# Editing a helical minibinder against the antirestriction protein ArdA

Target, ArdA from a Rhodocyclaceae bacterium: MKGDTEIDNSADTIDSRDIIDRIEYLRNEEGGDQFTDEEAAELAALTALAEEAEGYCDDWQYGATLIRESYFEDYAQEMASDIGAINNDYGWPLNCIDWEQAARELKQDYTSFDFDGVTYYGR

Starting design, an 88-residue minibinder: VAKATAAERRRARRRALDRDSREYFLRVLFDLYHEIKGKVKHMNPNERVLAAYILRRIQSGGGDKLSDRIIEQYAFLLRRFLRRRRRA

Backbone model:
């Protein structure tokens, strides 16, 4: 069931629609007897993230992907495969690509956000 | 008329949201296609190959058959080209 699953900063990617759903769920639970301090902290963190990211992610309501800083290079490789710019063959010359450089170039179109001390990139 | 449960309403809302998102991104791709189809030759070689691949996928009727993930990624890449062109 969407919106009833905790969202924290351990995920490699986060869909903005999941954040929107989780915030709505937590706001409906706020003030109830079973609303925990952990849930209050989560709601505060997600609200802060959403308020900042919404201003930089034009597609926030339709589906923006936040990518954890530690995952961004892998994300660039997955995107290249998904769009057919490369295939899934690991042989030469694909094992010679400078993915660190490719990720840096892709990242130029992204904005960084803080989510509880972990950097995520979104657009 | 039977009333939907809260869980059923959330699932229906999410399905509607996903459908609206797909339609939104397909419209974005269509508008971007029209903006850049006359400007492909001003791209660097790597951008030209990727843009040609994406545009061919859209033109071949692939829009209906592309996954939502790929549609979103194509929209991002075409928008990225337009932003770089405006800044240059």
């Amino acid at each position: 069931m969407k919106g009833d699953t905790e969202i924290d900063n351990s995920a490699d990617t986060i869909d903005s629609r999941d954040i929107i759903d989780r915030i709505e769920y937590l706001r409906n639970e706020e003030g109830g007897d079973q609303f925990t301090d952990e849930e209050a902290a989560e709601l505060a963190a997600l609200t802060a993230l959403a308020e900042e990211a919404e201003g930089y992610c034009d597609d926030w309501q339709y589906g923006a992907t936040l990518i954890r800083e530690s995952y961004f290079e892998d994300y660039a490789q997955e995107m290249a495969s998904d769009i057919g710019a490369i295939n899934n063959d690991y042989g030469w010359p694909l094992n010679c690509i400078d993915w660190e450089q490719a990720a840096r170039e892709l990242k130029q179109d992204y904005t960084s956000f803080d989510f509880d001390g972990v950097t995520y990139y979104g657009r | 008329v039977a009333k939907a449960t809260a869980a059923e309403r959330r699932r229906a809302r999410r399905r509607a949201l996903d459908r609206d998102s797909r339609e939104y991104f397909l419209r974005v791709l269509f508008d971007l296609y029209h903006e850049i189809k006359g400007k492909v030759k001003h791209m660097n070689p790597n951008e030209r190959v990727l843009a040609a691949y994406i545009l061919r996928r859209i033109q071949s009727g692939g829009g209906d058959k592309l996954s939502d993930r790929i549609i979103e990624q194509y929209a991002f890449l075409l928008r990225r080209f337009l932003r770089r062109r405006r800044r240059a």

The site on ArdA is largely acidic, with aromatic and aliphatic side chains among the carboxylates. Binder helix 1 runs past target Arg17, Asp18, Asp21 and Glu24 and on to Asp59 and Tyr62. Helix 2 meets target Ile83 and Gly84, while helix 3 lies across target Met79, Asp82, Ile83, Leu106, Asp109 and Arg123.

All structures and outcomes here come from computation, and none is measured in an assay. Each variant is made from, and compared with, the working design, meaning the best design up to that point.

## I70R

Compared with the starting design, I70R is predicted to enhance affinity for the target greatly. Binder Ile70, on helix 3, only grazes target Asp82, whereas Arg70 donates a hydrogen bond to that residue's backbone. Nearby, binder Tyr74 gains a hydrogen bond to the backbone of target Ile83. A long, positively charged side chain probably suits this acidic edge better than a branched hydrocarbon does. The variant becomes the working design.

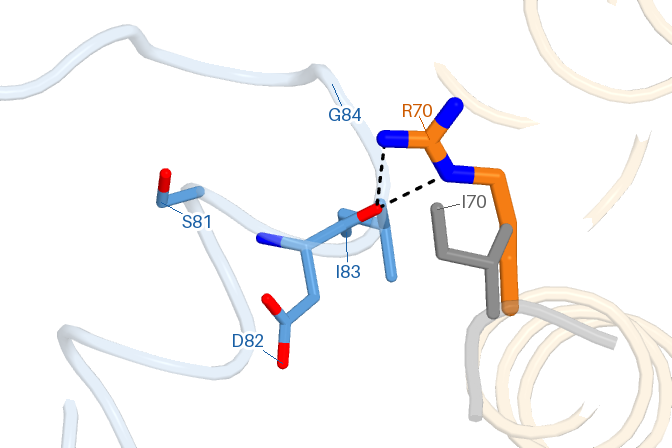
I70R beside target Ser81, Asp82, Ile83 and Gly84, with the old side chain in gray, the new one in orange and target residues in blue. Dashes in these pictures mark polar contacts in a single prediction; a bond that most other predictions lack is treated as absent in the text.

## F25K

The predicted change in binding for F25K is a decrease. Binder Phe25, on helix 1, rests against target Asp59 and Tyr62. Lysine keeps those contacts and adds hydrogen bonds to the backbone of target Tyr62 and Gly63, but neighboring binder Tyr24 loses its hydrogen bond and packing with Asp59. The phenyl ring may help hold Tyr24 in place, a role that the added polar contacts do not replace. Phe25 stays.

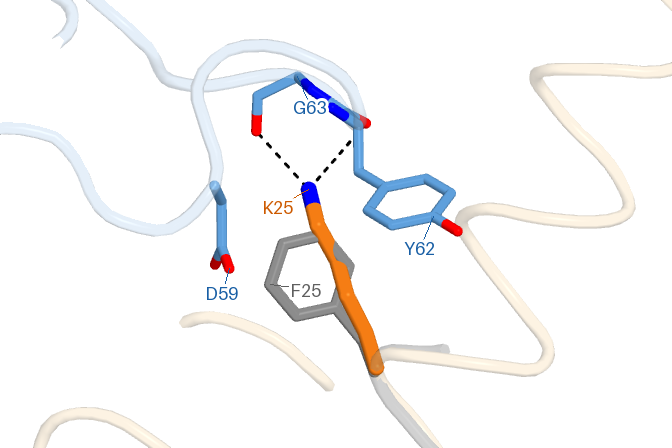
F25K with target Asp59, Tyr62 and Gly63.

## R79M

With R79M, modelled binding goes down sharply. Binder Arg79, on helix 3, forms a salt bridge with target Asp59, which uncharged methionine cannot make. The variant cannot be placed reliably on the target, however, so its contacts are unknown and the drop cannot be assigned to that bridge. The edit is discarded.

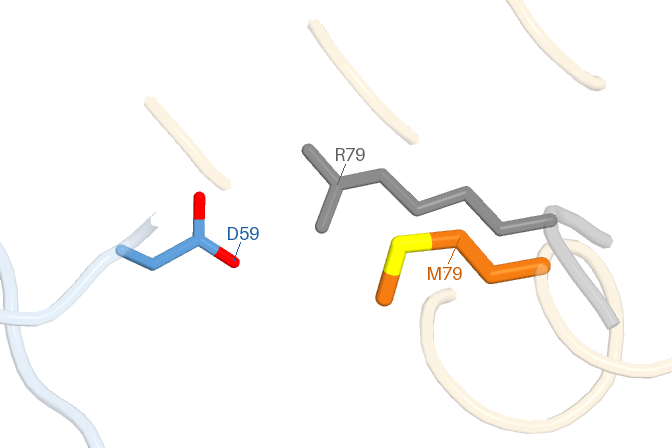
R79M near target Asp59, with the variant laid onto the earlier design's pose.

## F76M

Relative to the working design, computed binding deteriorates with F76M. Binder Phe76, on helix 3, sits among target Met79, Leu106, Asp109 and Arg123. Methionine reaches only Met79 and Arg123, and the salt bridge from binder Glu72 to target Arg123 disappears. Hydrophobic character alone appears insufficient, since a slender, flexible chain covers less of this patch than a broad ring. Phe76 is retained.

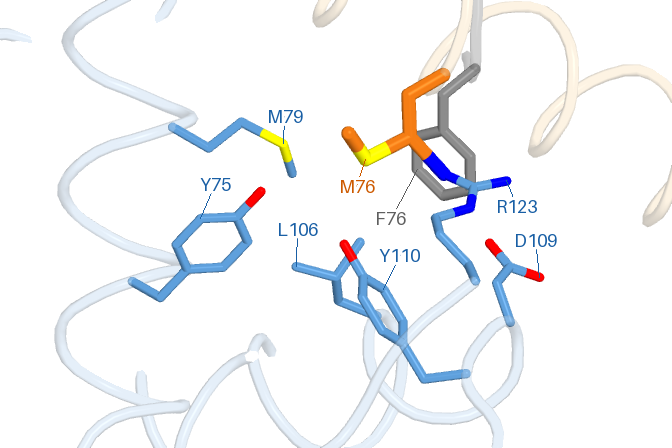
F76M among target Tyr75, Met79, Leu106, Asp109, Tyr110 and Arg123.

## D20N

With D20N, the predicted association of binder and target seems to hold. Binder Asp20, on helix 1, makes only glancing contact with target Tyr62, and asparagine does the same. Removing a negative charge might be expected to help against an acidic target, but this position is probably too peripheral for it to matter. The edit is not carried forward.

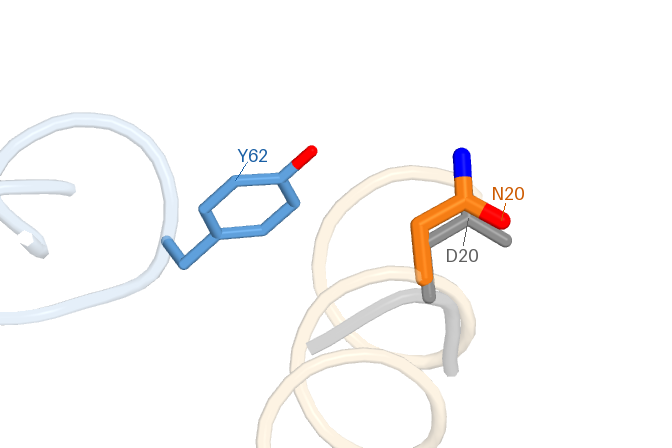
D20N next to target Tyr62.

## R69Q

R69Q is predicted to preserve the working design's affinity for the target. Binder Arg69, on helix 3, forms salt bridges with target Glu78 and Asp82, and glutamine replaces them with a hydrogen bond to Asp82. Surface salt bridges often yield little once the cost of shedding water is paid, which may be why a neutral donor serves equally well. The working design keeps Arg69.

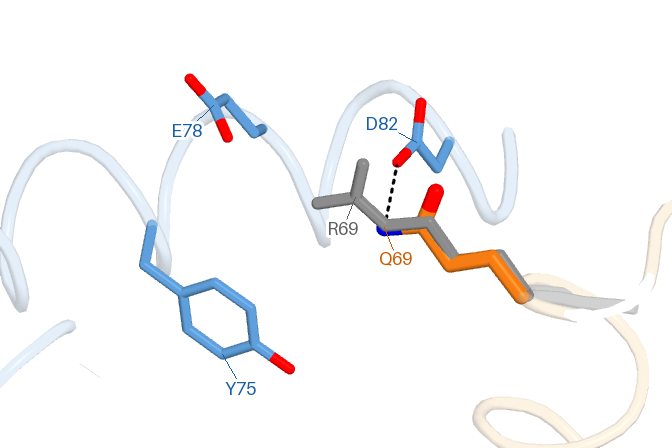
R69Q with target Tyr75, Glu78 and Asp82.

## F76N

For F76N, the computed change in binding is a decrease. Binder Asn76 touches target Arg123 and hydrogen-bonds to it through the binder backbone, but gives up the ring's contacts with target Met79, Leu106 and Asp109. Binder Gln73 also loses its packing on Met79. As with methionine, the likely cost is poorer coverage of a partly nonpolar patch, and the edit is dropped.

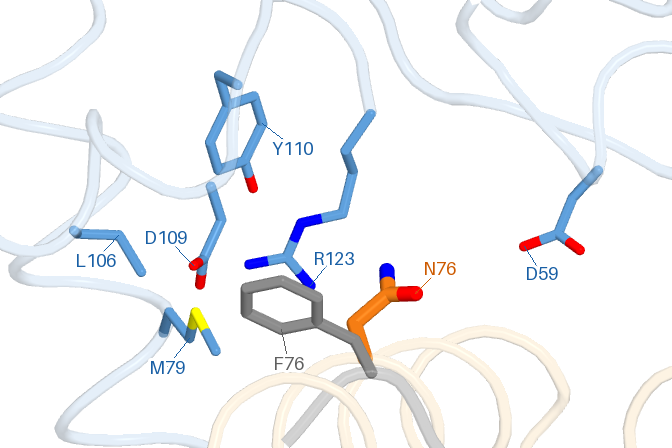
F76N with target Met79, Leu106, Asp109, Tyr110 and Arg123.

## R79H

Predicted binding stays put with R79H. Binder His79 makes no persistent contact with the target, so the salt bridge to target Asp59 is lost at no evident cost. That bridge therefore seems dispensable, and its loss is a poor explanation for the R79M result. The contacts do not reveal why histidine is tolerated where methionine is not. Arg79 remains.

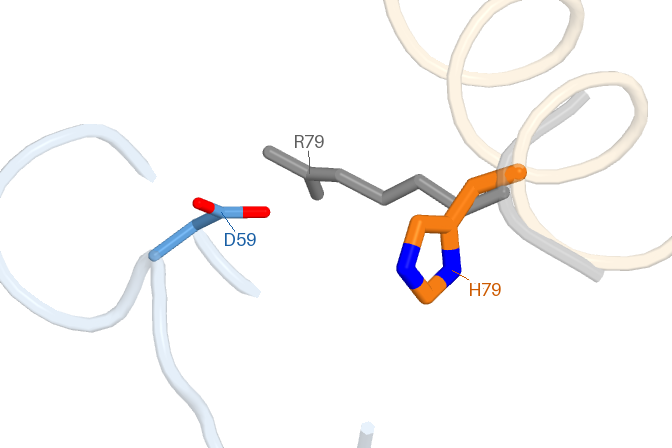
R79H near target Asp59.

## L50I+Q73H+F76H

Relative to the working design, modelled binding persists essentially unchanged with L50I+Q73H+F76H. On binder helix 2, Leu50 brushes target Ile83, while Ile50 has no lasting contact. On helix 3, His73 lies against target Met79 and Ile83 as Gln73 does, and His76 keeps only target Arg123 among the partners of Phe76.

Binder Arg13 also switches its salt bridge from target Glu24 to Asp21. The level outcome could conceal offsetting gains and losses, which this variant cannot separate. The combination is not adopted.

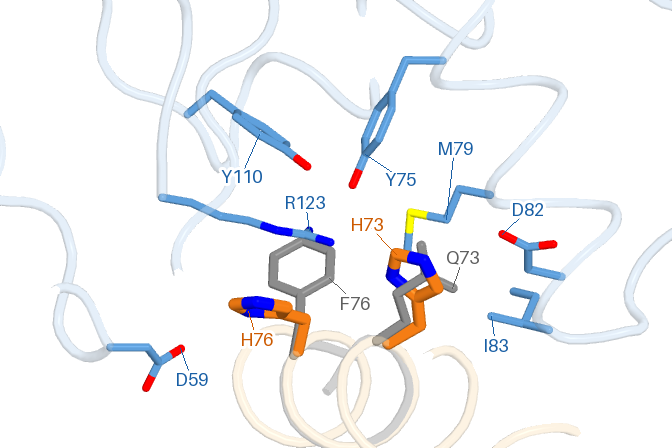
Q73H and F76H with target Tyr75, Met79, Asp82, Ile83 and Arg123.

## R80Q

With R80Q, the modelled association with the target seems to deteriorate. Binder Arg80, on helix 3, lies against target Asp109 and forms a salt bridge with it. Glutamine keeps the contact but not the charge pairing, and binder Phe76 loses touch with Asp109 as well. The same substitution is neutral at binder position 69, so the value of a salt bridge appears to depend on its setting. Arg80 is kept.

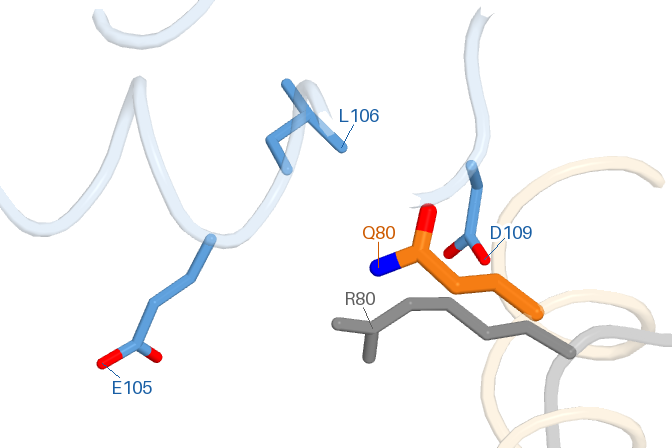
R80Q with target Glu105, Leu106 and Asp109.

## R69Q+E72K+Q73H

Compared with the working design, R69Q+E72K+Q73H is predicted to enhance affinity. All three edits lie on helix 3. Binder Gln69 again trades salt bridges for a hydrogen bond to target Asp82. Binder Glu72 pairs with target Arg123 but sits near the like-charged Asp59, whereas Lys72 hydrogen-bonds to the backbone of target Gly63 and sits near the like-charged Arg17. Binder His73 keeps target Met79, gives up Ile83, and both packs against and hydrogen-bonds to Tyr75 and Asp82.

Alongside these changes, binder Arg70 exchanges its hydrogen bond to the backbone of target Asp82 for a salt bridge, and binder Tyr74 takes up that backbone. A richer network around Asp82 plausibly contributes, but no single edit can be credited, and R69Q alone is neutral. All three join I70R in the working design.

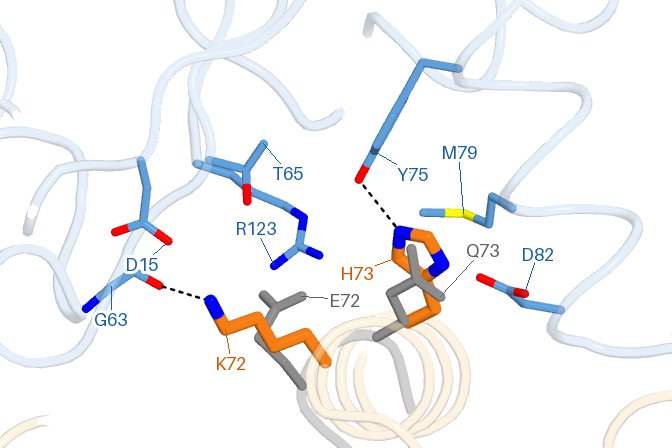
Q73H and E72K with target Gly63, Tyr75, Met79, Asp82 and Arg123.

## L17D+Y53F+R80F

The predicted change in binding for L17D+Y53F+R80F is a large decrease. On helix 1, binder Leu17 leans on target Arg17. Aspartate instead makes a backbone hydrogen bond to it and brings a negative charge close to target Asp21. On helix 2, binder Phe53 keeps the tyrosine's contacts with target Ile83 and Gly84. Binder Phe80 lies against target Leu106 and Asp109 but cannot form the salt bridge.

Charge repulsion and the lost bridge are both plausible causes, the latter in line with R80Q, although their shares cannot be separated. None of the edits is kept.

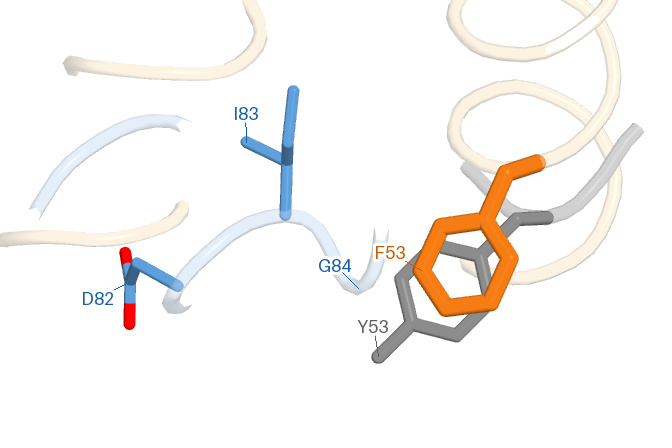
Y53F with target Asp82, Ile83 and Gly84.

## S21A

Computed binding goes down with S21A. Binder Ser21, on helix 1, touches target Tyr62 and hydrogen-bonds to its backbone. Alanine preserves the packing but lacks the hydroxyl, and farther away the contacts of binder Leu50 with target Ala85 and of binder Tyr53 with target Ile83 lapse. Although alanine generally favors helices, the hydrogen bond appears to be worth more here. Ser21 stays.

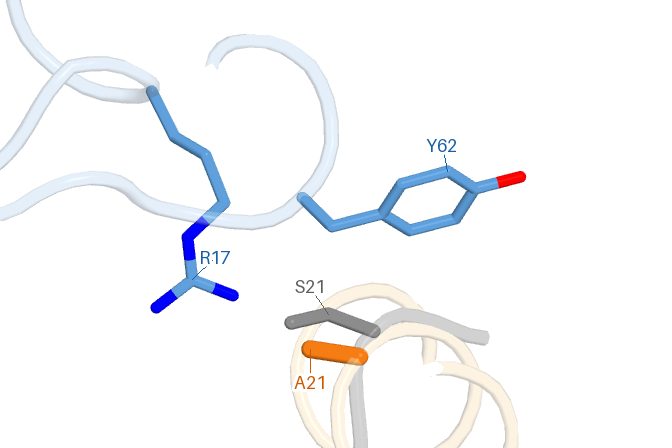
S21A with target Arg17 and Tyr62.

## G61V

Relative to the working design, predicted binding deteriorates markedly with G61V. Binder position 61 lies in a loop, and neither residue has a stable contact with the target. The pose nevertheless shifts, and helix 1 loses contacts with target Arg17, Glu24 and Tyr25. Glycine can adopt backbone angles that strain a β-branched valine, so the edit may act indirectly by altering how the helices sit. Gly61 is retained.

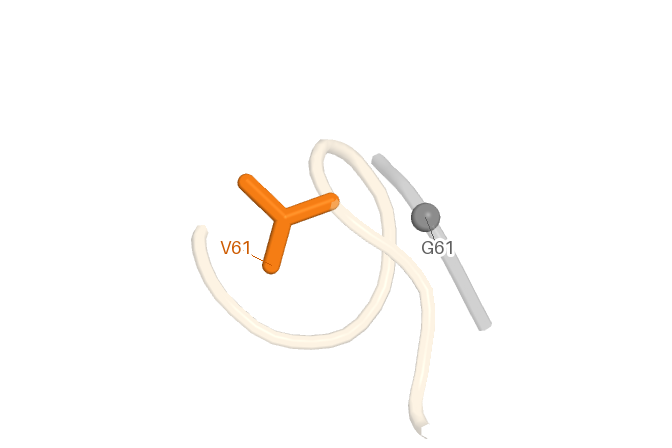
G61V with the old binder laid onto the new pose and no target residue near enough to be drawn.

## Q69E

With Q69E, the computed association with the target seems to weaken. Binder Gln69 hydrogen-bonds to target Asp82, whereas Glu69 scarcely meets it. Glutamate has nearly the same shape, but replaces the amide donor with a negative charge facing another carboxylate. Together with R69Q, this suggests that the position accepts a neutral or positive donor and disfavors an acid. Gln69 remains.

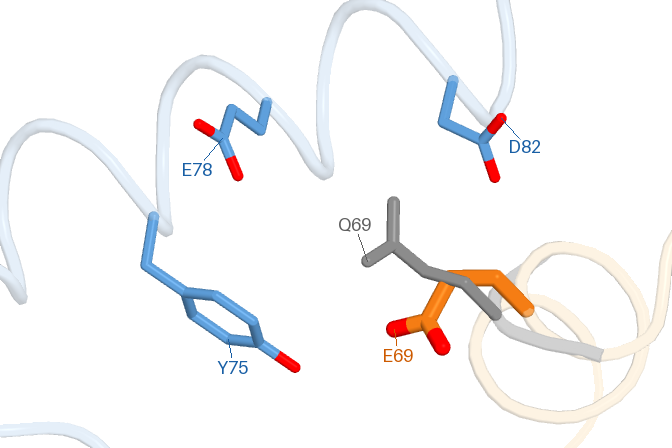
Q69E with target Tyr75, Glu78 and Asp82.

## R70T

R70T is predicted to reduce affinity compared with the working design. Binder Arg70 lies along target Asp82 and pairs with its carboxylate, while threonine makes only a hydrogen bond to its backbone. The pose shifts, and binder Arg13 moves from target Glu24 to Asp21. Arginine thus outperforms both β-branched residues seen at this position, probably because of its reach and charge. The edit is discarded.

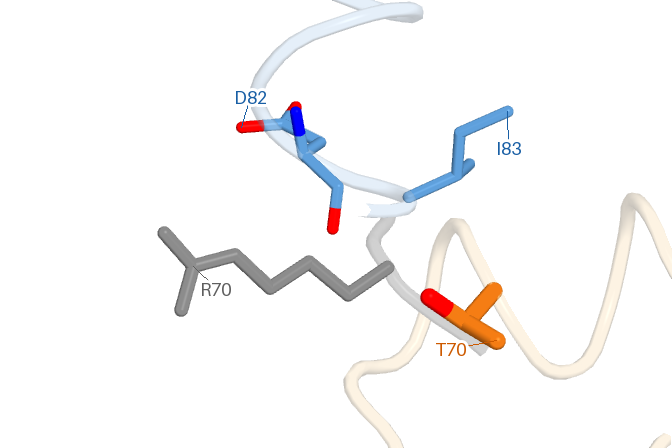
R70T with target Asp82 and Ile83.

## V49R

For V49R, the modelled change in binding is an increase. Binder Val49, on helix 2, has no sustained contact with the target, but arginine reaches the backbone of target Gly84 and forms a hydrogen bond. No other contact changes, so the gain probably comes from this added link to a target loop, perhaps helped by positive charge near an acidic surface. V49R enters the working design.

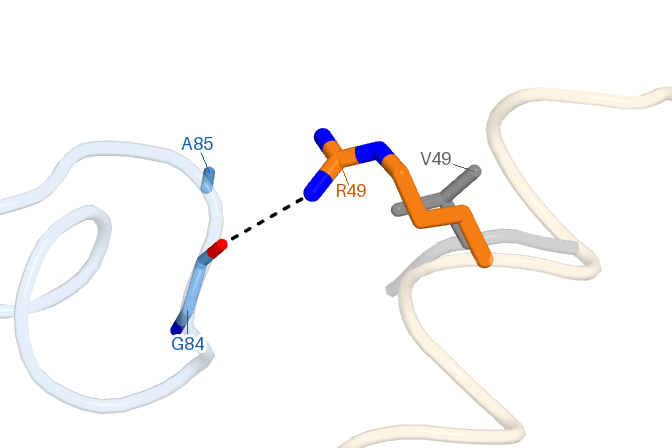
V49R with target Gly84 and Ala85.

## F76H

Predicted binding falls steeply with F76H. Binder His76 keeps target Arg123 but loses Met79, Leu106 and Asp109, and helix 1 loses contacts with target Arg17, Glu24 and Tyr25. The smaller, more polar ring apparently cannot cover the patch as phenylalanine does. The same edit is part of the neutral L50I+Q73H+F76H variant, where the accompanying edits or the different background may mask its cost. Phe76 is kept.

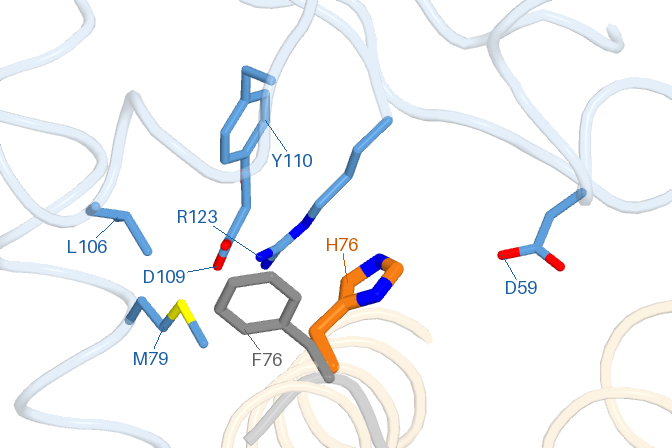
F76H with target Met79, Leu106, Asp109, Tyr110 and Arg123.

## V49R+R69Q+I70R+E72K+Q73H

The best design overall carries these five edits. It is predicted to bind far better than the starting design, and its interface is modelled with confidence.

Final design: VAKATAAERRRARRRALDRDSREYFLRVLFDLYHEIKGKVKHMNPNERRLAAYILRRIQSGGGDKLSDQRIKHYAFLLRRFLRRRRRA

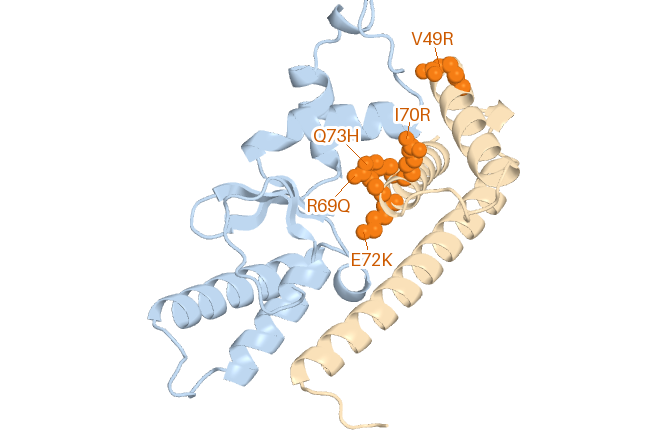
The whole final complex, with the target in pale blue, the binder in pale orange and side chains that differ from the start as orange spheres.

## What the predictions favor against ArdA

The predictions favor a helix 3 that combines a large nonpolar ring with well-placed positive charges. Binder Phe76 covers target Met79, Leu106, Asp109 and Arg123, while binder Arg70 and Arg80 pair with target Asp82 and Asp109, respectively. Binder position 69 suits a hydrogen-bond donor facing Asp82. Binder Lys72 and His73 are favored as part of a set with Gln69, with their separate contributions unresolved.

On helix 1, the models favor the hydroxyl of Ser21 and the ring of Phe25 against target Tyr62. On helix 2, they favor a long donor, Arg49, that reaches the backbone of target Gly84.

The changes to avoid in the binder are slimmer or more polar residues at position 76, loss of arginine at 70 or 80, an acid at 69 and possibly at 17, alanine at 21 and lysine at 25. Valine in place of loop Gly61 and methionine at 79 also carry large predicted penalties that their own target contacts do not explain. Although the site is acidic, making the binder more positive does not reliably improve predicted binding, and charge seems to help most where it reaches a partner without displacing useful packing.